Engineer: A tryptophan in a loop stands out at this site, with methionines and several acidic side chains on the same surface. The target is an Activator of Hsp90 ATPase homologue 1/2-like C-terminal domain-containing protein, and the binder is a 74-residue helical minibinder.

Target: MTVVSVDKDVEALSFSIVAEFDADVKRVWAIWEDPRQLERWWGPPTWPATFETHEFTVGGKAAYYMTGPDGTKARGWWQFTTIEAPDHLEFDDGFADEHGAPVDELGVTHATVKLEPLENRTRMTIISTFESEEQMQKMAEMGMEEGMREAIEQIDAVLSEPANA

Starting binder: MSVEEIVEEALKEAKENLEELPENSPEYKEFKEKLSKIFKFFEKSKNGSLSDFIFILRLVMVLIALQKKVLKKQ

Folding the sequences together gives this model.
């Protein structure tokens, strides 16, 4: 089981997932740094992601969409706020309309990603922080945990191939 | 409530918001077309994956947010 724990902390307005991989920290870092690898896992299997923009630097932006079985696209955006290679990144994560324009009325989630070496493995922690308990509940109703779990479980397949960074 | 029922409630809200716009407006025509496409996808997804319902809900929620911005300006 790749996902080893999930924690919801209403008082901290946070939701965290911890996963462990048979790869070193630099190899796991590449699945975030390289948009061609990120695409292979960020969306669940039936809604694969495409990253049109991925400016991997502090203040840089990502623009992506997920494509459903009928070709329908759901768009989102990131803005990177911290990049401390090879083990710490943070970004704001939001919704976008069909043209890629932010829809901030649905709220913005802050994501914190930390990678820890465990001998020959890596532990990845993703912490999602919300603006309110209402946003947190809405994201749960929209299946955030289930979606993140499905996405993260695709990472082992990506890691089975050499990084081409 | 099931995720399917949550989607149904969201689609109902989107339909109600649409009906508050003038039928000859460009906004009405645009939102009607978007809502129709989402609804058709929802009907096709009745035996689909949980991910289909999650993303249908996401699409409806974006539509509702856009509708509210237009209705707020009227």
């Amino acid at each position: 089981m790749t996902v080893v724990s999930v924690d919801k902390d209403v008082e901290a307005l946070s939701f965290s997932i911890v996963a462990e991989f048979d790869a070193d920290v630099k190899r796991v870092w590449a699945i975030w740094e390289d948009p061609r690898q990120l695409e292979r896992w960020w969306g669940p299997p039936t809604w694969p992601a495409t990253f049109e923009t991925h400016e991997f630097t502090v203040g840089g932006k990502a623009a992506y969409y997920m494509t459903g079985p009928d070709g329908t696209k759901a768009r989102g955006w990131w803005q990177f706020t911290t990049i401390e290679a090879p083990d710490h990144l943070e970004f704001d994560d939001g919704f976008a309309d069909e043209h890629g324009a932010p829809v901030d009325e649905l709220g913005v989630t802050h994501a914190t990603v930390k990678l820890e070496p465990l001998e020959n493995r890596t532990r990845m922690t993703i912490i999602s922080t919300f603006e309110s308990e209402e946003q947190m509940q809405k994201m749960a109703e929209m299946g955030m945990e289930e979606g993140m779990r499905e996405a993260i479980e695709q990472i082992d397949a990506v890691l089975s191939e050499p990084a081409n960074a | 409530m099931s995720v399917e029922e949550i989607v149904e409630e969201a689609l109902k809200e989107a339909k109600e918001n649409l009906e508050e716009l003038p039928e000859n407006s460009p906004e009405y025509k645009e939102f009607k077309e978007k809502l129709s496409k989402i609804f058709k996808f929802f009907e096709k997804s009745k035996n689909g994956s949980l991910s289909d319902f999650i993303f249908i809900l996401r699409l409806v929620m974006v539509l509702i947010a856009l509708q509210k911005k237009v209705l707020k300006k009227q």

How does the binder sit?

Analyst: Its third helix runs across the site, with Phe55 against that tryptophan, the target's Trp47. Its second helix adds Phe41 and Lys34. All structures and binding outcomes here are computed, and none is measured.

Engineer: The first candidate is Met61Trp, in the binder's third helix. What happens?

Analyst: Computed binding stays about level. Methionine rests against the target's Leu106, and the larger ring also reaches its Lys138 and Met142. The binder's Leu59 and Leu66 each lose a contact, which may cancel the gain. The starting design remains the baseline.

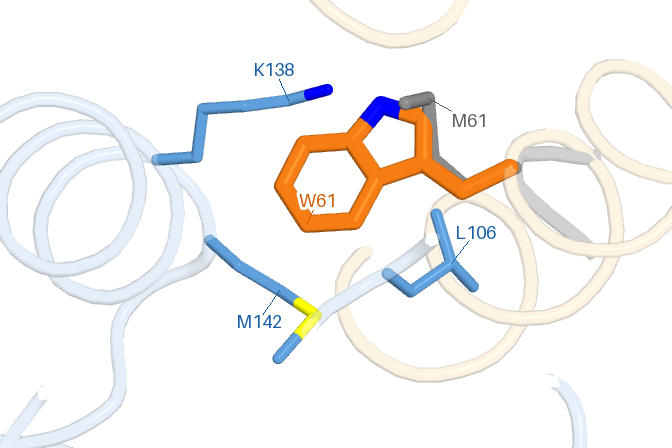
Met61Trp beside the target's Leu106, Lys138 and Met142, with the old side chain gray, the new one orange and target residues blue. The close-ups each come from a single predicted structure, whose polar contacts are dashed; a bond that most other predictions lack is treated as absent in the text.

Engineer: And Leu66Lys, further along that helix?

Analyst: Predicted binding hardly moves. Leucine lies against the target's Asp97, and lysine keeps that contact while adding a salt bridge. The charges suit each other, but the cost of shedding water may offset their attraction. The swap is not kept.

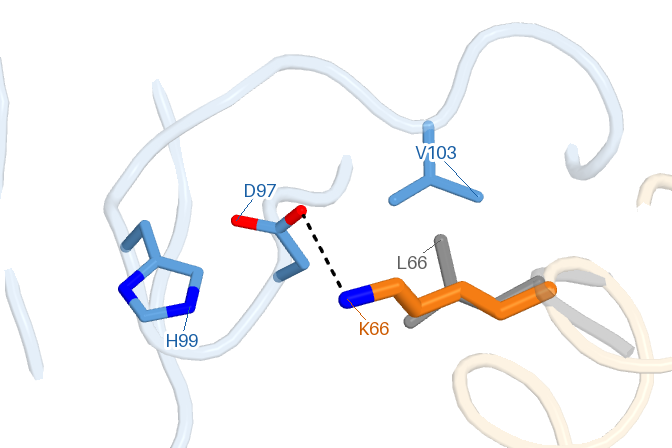
Leu66Lys with the target's Asp97, His99 and Val103.

Engineer: What about Phe41Lys+Asp52Ile, one swap in each contacting helix?

Analyst: Computed binding goes down sharply, and the binder can no longer be placed reliably. In the baseline, Phe41 covers the target's Trp47, Pro69 and Asp70, while Asp52 hydrogen-bonds to Trp47. Lysine lacks the flat aromatic face and isoleucine cannot accept that bond, so either swap could be responsible.

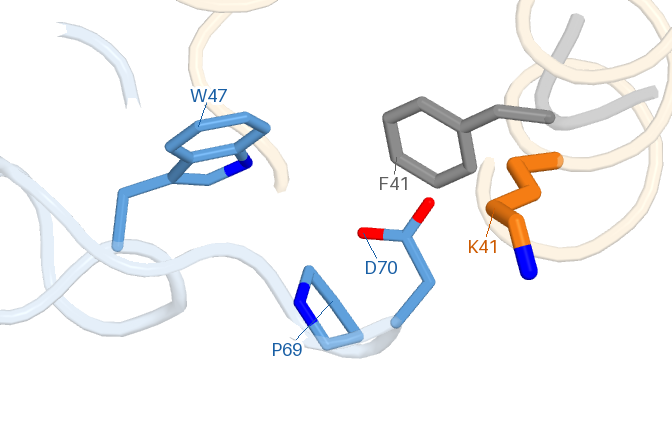
Phe41Lys with the target's Trp47, Pro69 and Asp70.

Engineer: How does Ala65His fare, late in the third helix?

Analyst: It is predicted to bind more weakly. Alanine only grazes the target's Val103, Glu105 and Leu106, whereas histidine presses against Val103 and Glu105. The binder's Lys69 loses its salt bridge to Glu105, and its Leu66 leaves Asp97. The ring seems to displace useful neighboring contacts.

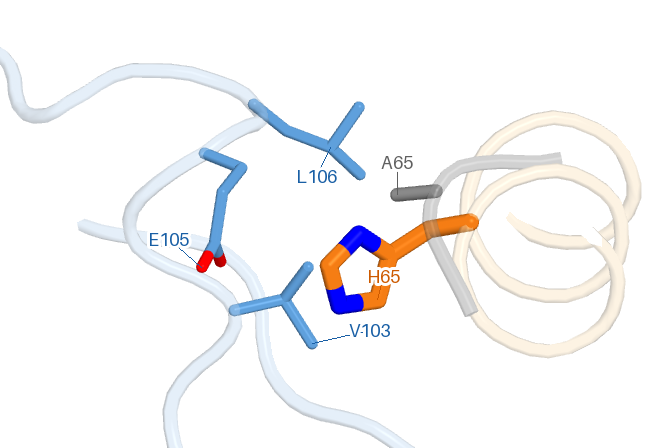
Ala65His with the target's Val103, Glu105 and Leu106.

Engineer: What comes of Ser51Met+Asp52Val, near that helix's start?

Analyst: A large fall in computed binding. Methionine keeps serine's contact with the target's Pro44 and reaches Gly147, but lies against Glu150 without serine's hydrogen bond. Valine merely brushes the target's Trp47, where aspartate made a hydrogen bond. Losing these polar links plausibly hurts, though their shares cannot be separated.

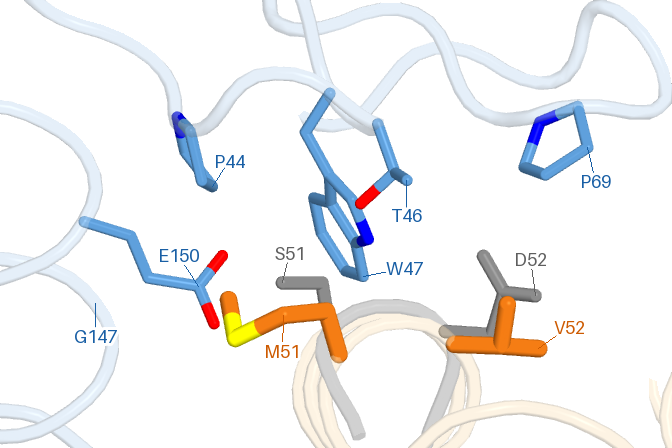
Ser51Met+Asp52Val with the target's Pro44, Trp47, Gly147 and Glu150.

Engineer: And Arg58Tyr+Ala65Gly, both in the third helix?

Analyst: This candidate is predicted to bind much more weakly. Like arginine, tyrosine touches the target's Phe95 and hydrogen-bonds to its Arg75 backbone, but it trades Met142 for Met66 and Ala74. Glycine makes only glancing contact, as alanine does, and the binder's Lys69 loses its salt bridge. Removing a positive charge near an acidic surface could matter, as could glycine loosening the helix.

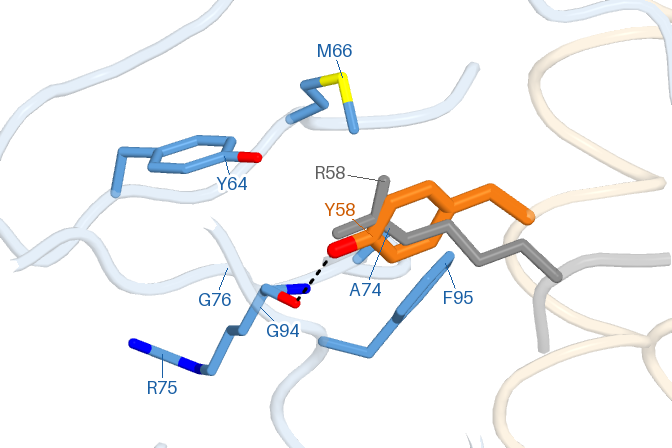
Arg58Tyr with the target's Met66, Ala74, Arg75 and Phe95.

Engineer: What does Lys34Gln+Leu59Tyr do?

Analyst: Computed binding drops steeply, with no dependable placement of the binder. Lys34 normally forms a salt bridge with the target's Glu98, which neutral glutamine cannot do. Leu59 sits against Thr72 and Ala74 on a target strand, where tyrosine may be too bulky. Neither swap is isolated.

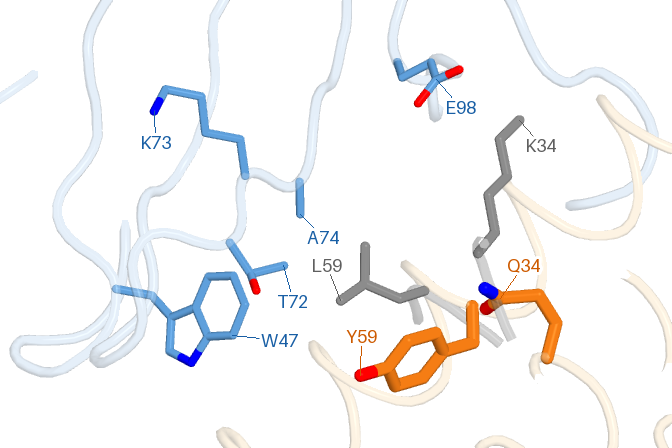
Lys34Gln+Leu59Tyr with the target's Thr72, Ala74 and Glu98.

Engineer: How about Ser51Ala+Leu57Val, two smaller side chains?

Analyst: Computed binding is essentially unchanged, and the baseline stays. Alanine still meets the target's Pro44 but gives up the hydrogen bond to Glu150, while valine retains leucine's contact with Met142. That bond looks dispensable, which points to Asp52Val or methionine's bulk in the Ser51Met+Asp52Val result.

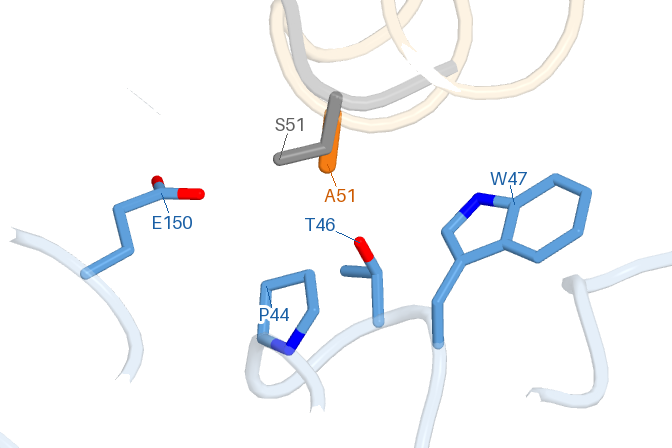
Ser51Ala with the target's Pro44, Thr46, Trp47 and Glu150.

Engineer: And Leu59Met by itself?

Analyst: Computed binding goes down. Leucine touches the target's Thr72 and Ala74, while methionine holds only Thr72. Both side chains are hydrophobic, so leucine's branched shape probably fits this patch better.

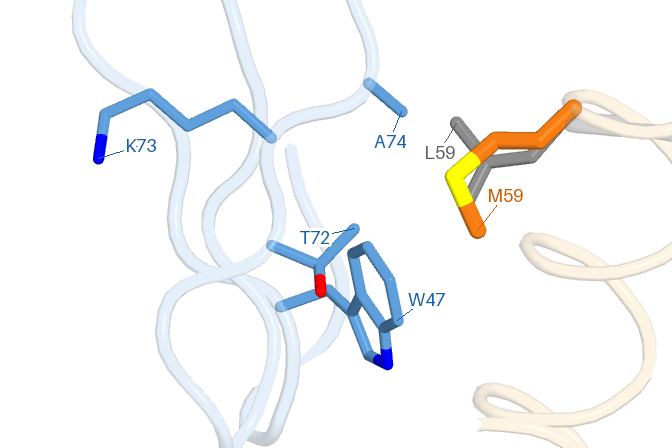
Leu59Met with the target's Trp47, Thr72, Lys73 and Ala74.

Engineer: What is the outcome for Lys34Leu+Met61Ile?

Analyst: The pair is predicted to bind far more weakly, and its position on the target becomes uncertain. Leucine cannot replace Lys34's salt bridge to the target's Glu98. Isoleucine branches close to the backbone and may meet the target's Leu106 less well than methionine. Position 61 tolerates tryptophan, so I suspect the lost charge, without proof.

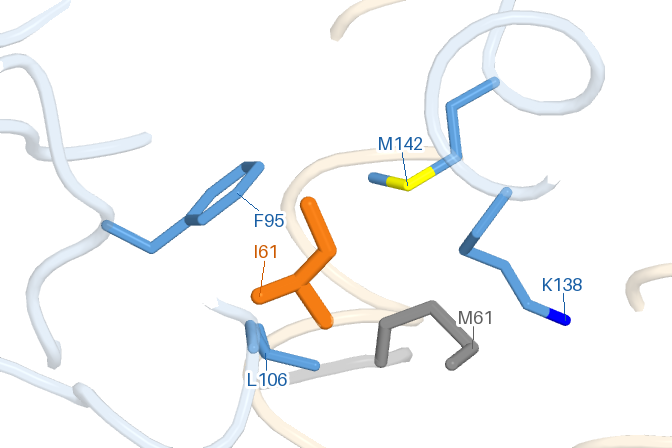
Met61Ile, laid onto the baseline's pose, with the target's Phe95, Leu106, Lys138 and Met142.

Engineer: What about Ile54Phe, early in the third helix?

Analyst: Computed binding goes up. Isoleucine contacts the target's Met142 and Gly143, and phenylalanine extends that coverage to Glu141 and Glu146. Glycine's lack of a side chain probably leaves room for a flat ring. The binder's Asp52 also gains contact with the target's Pro69, although its Leu50, Ser51 and Leu59 each give up some packing. This becomes the baseline.

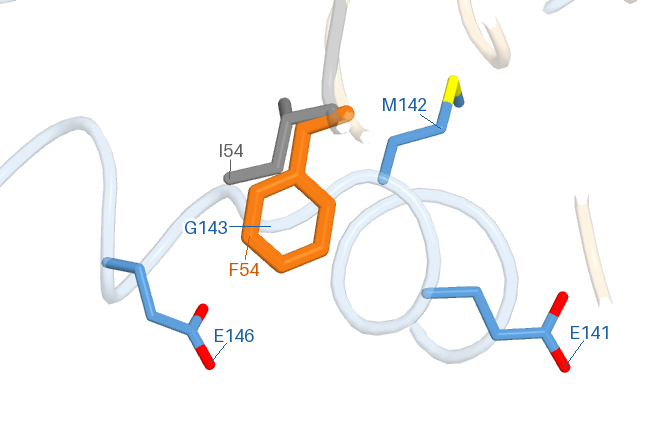
Ile54Phe with the target's Glu141, Met142, Gly143 and Glu146.

Engineer: On that baseline, how does Ala65Phe+Leu66Arg do?

Analyst: Computed binding goes down a long way. Ala65 now rests against the target's Leu106, and phenylalanine meets Val103 and Glu105 instead. Arginine swaps leucine's faint contact with the target's Asp97 for a salt bridge to Glu98, but the binder's Lys69 loses Glu105 entirely. The resemblance to Ala65His suggests the ring is at fault, though arginine may contribute.

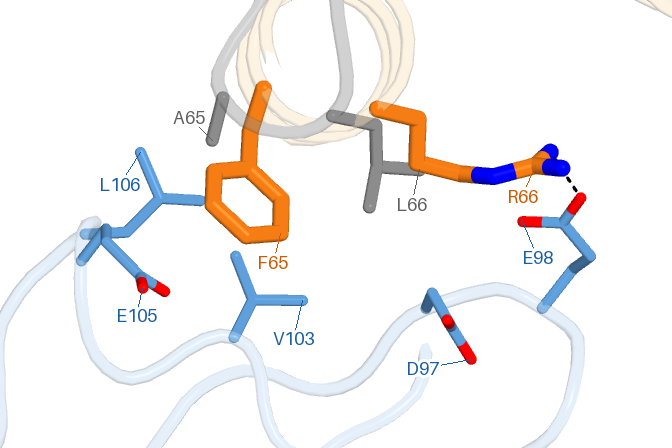
Ala65Phe+Leu66Arg with the target's Asp97, Glu98, Val103, Glu105 and Leu106.

Engineer: And Lys34Ile+Ala65Val?

Analyst: Much weaker binding is predicted, and no trustworthy arrangement of the complex emerges. Isoleucine removes the charge that pairs with the target's Glu98, and valine adds bulk where alanine meets its Leu106. This pair alone cannot tell those effects apart.

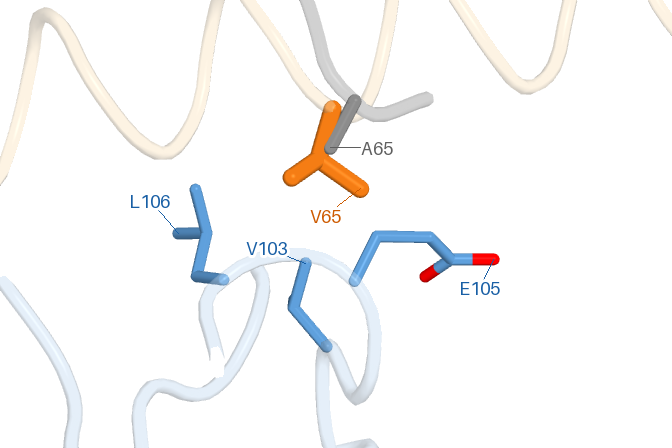
Ala65Val, from the paired candidate, with the target's Val103, Glu105 and Leu106.

Engineer: What does Ala65Val do alone?

Analyst: It leaves computed binding about where it is, and is not carried forward. Valine keeps the target's Leu106 and adds Val103 and Glu105. The binder's Lys69 loses some packing against Glu105 but holds its salt bridge. Since valine is tolerated, the previous fall probably comes from Lys34Ile, alone or in combination.

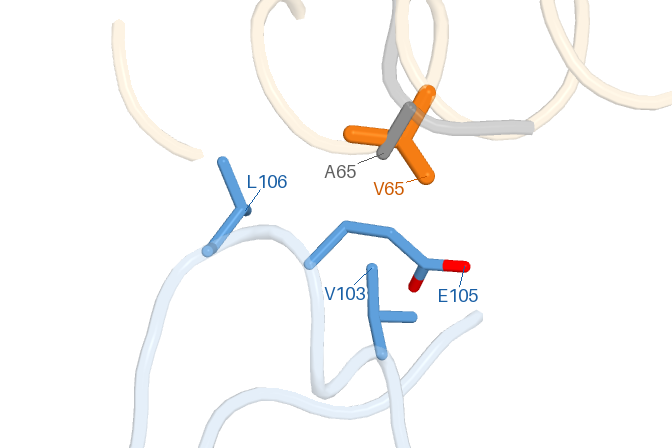
Ala65Val alone with the target's Val103, Glu105 and Leu106.

Engineer: How about Ser51Thr+Lys69Arg, at opposite ends of the third helix?

Analyst: This candidate is predicted to bind more tightly and becomes the baseline. Threonine keeps the hydrogen bond to the target's Glu150 and restores contact with Pro44, plausibly through its extra methyl group. Arginine preserves lysine's salt bridge to the target's Glu105, and its broad tip also hydrogen-bonds to the Pro102 backbone. The credit belongs to the pair.

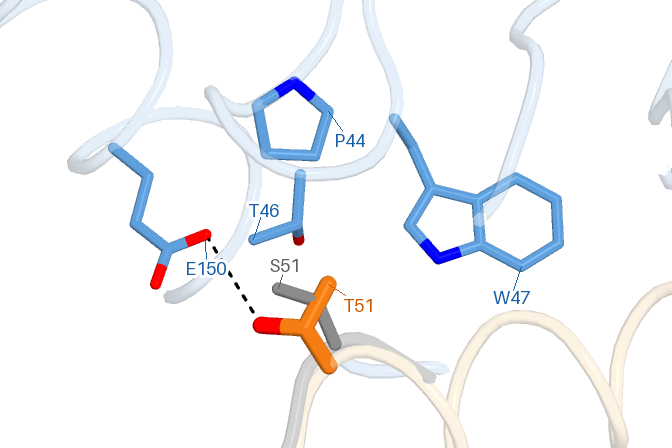
Ser51Thr with the target's Pro44, Thr46, Trp47 and Glu150.

Engineer: And Phe55Leu, in the middle of the interface?

Analyst: There is no appreciable change in computed binding. Phenylalanine spans the target's Pro44, Trp47, Met66 and Ala74, while leucine keeps just Trp47 and Met66. The binder's Arg58 gains contact with Met66, perhaps compensating. An aromatic ring seems optional here, but the baseline keeps Phe55.

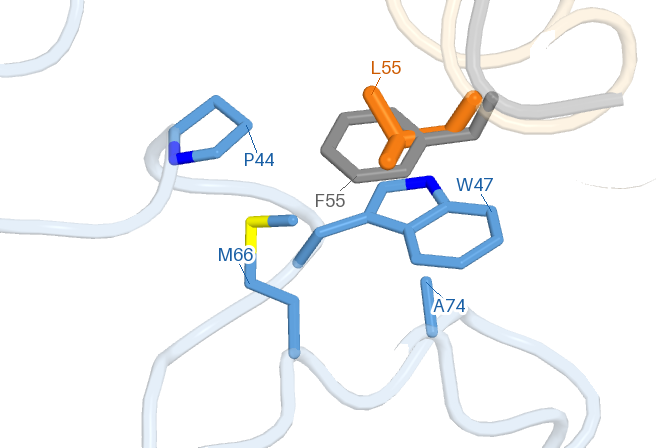
Phe55Leu with the target's Pro44, Trp47, Met66 and Ala74.

Engineer: Which design comes out best overall?

Analyst: The one carrying Ser51Thr+Ile54Phe+Lys69Arg. It is predicted to bind far more tightly than the start, and its interface is modelled with confidence.

Final binder: MSVEEIVEEALKEAKENLEELPENSPEYKEFKEKLSKIFKFFEKSKNGSLTDFFFILRLVMVLIALQKRVLKKQ

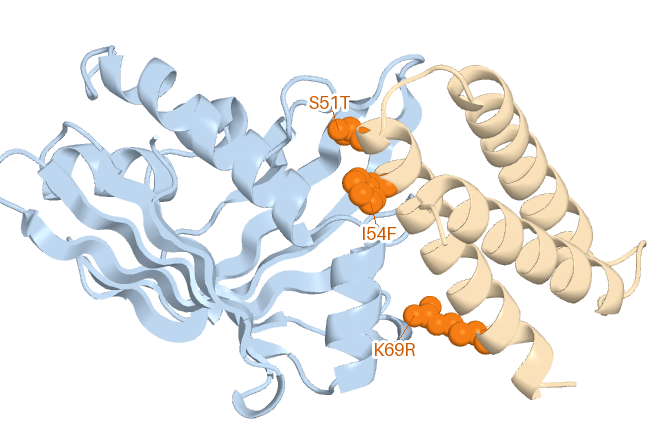
The final complex, with the target pale blue, the binder pale orange and the side chains that differ from the start as orange spheres.

Engineer: So what does this target want from a binder?

Analyst: The predictions favor a hydrophobic center flanked by positive charges. In the center, that means phenylalanine at binder position 54 over the target's Met142 and Gly143, phenylalanine or leucine at 55 against Trp47, and leucine at 59 beside Ala74. On the flanks, they favor Lys34 facing the target's Glu98 and Arg69 facing its Glu105, the latter together with Thr51 by Pro44 and Glu150. The binder's Phe41, Asp52 and Arg58 look worth keeping, though each is changed only in paired swaps.

They argue against neutral residues at 34, methionine at 59, and rings at 65, where alanine or valine leaves the neighboring salt bridge intact. Extra contact alone, as with Trp61 or Lys66, brings no predicted gain.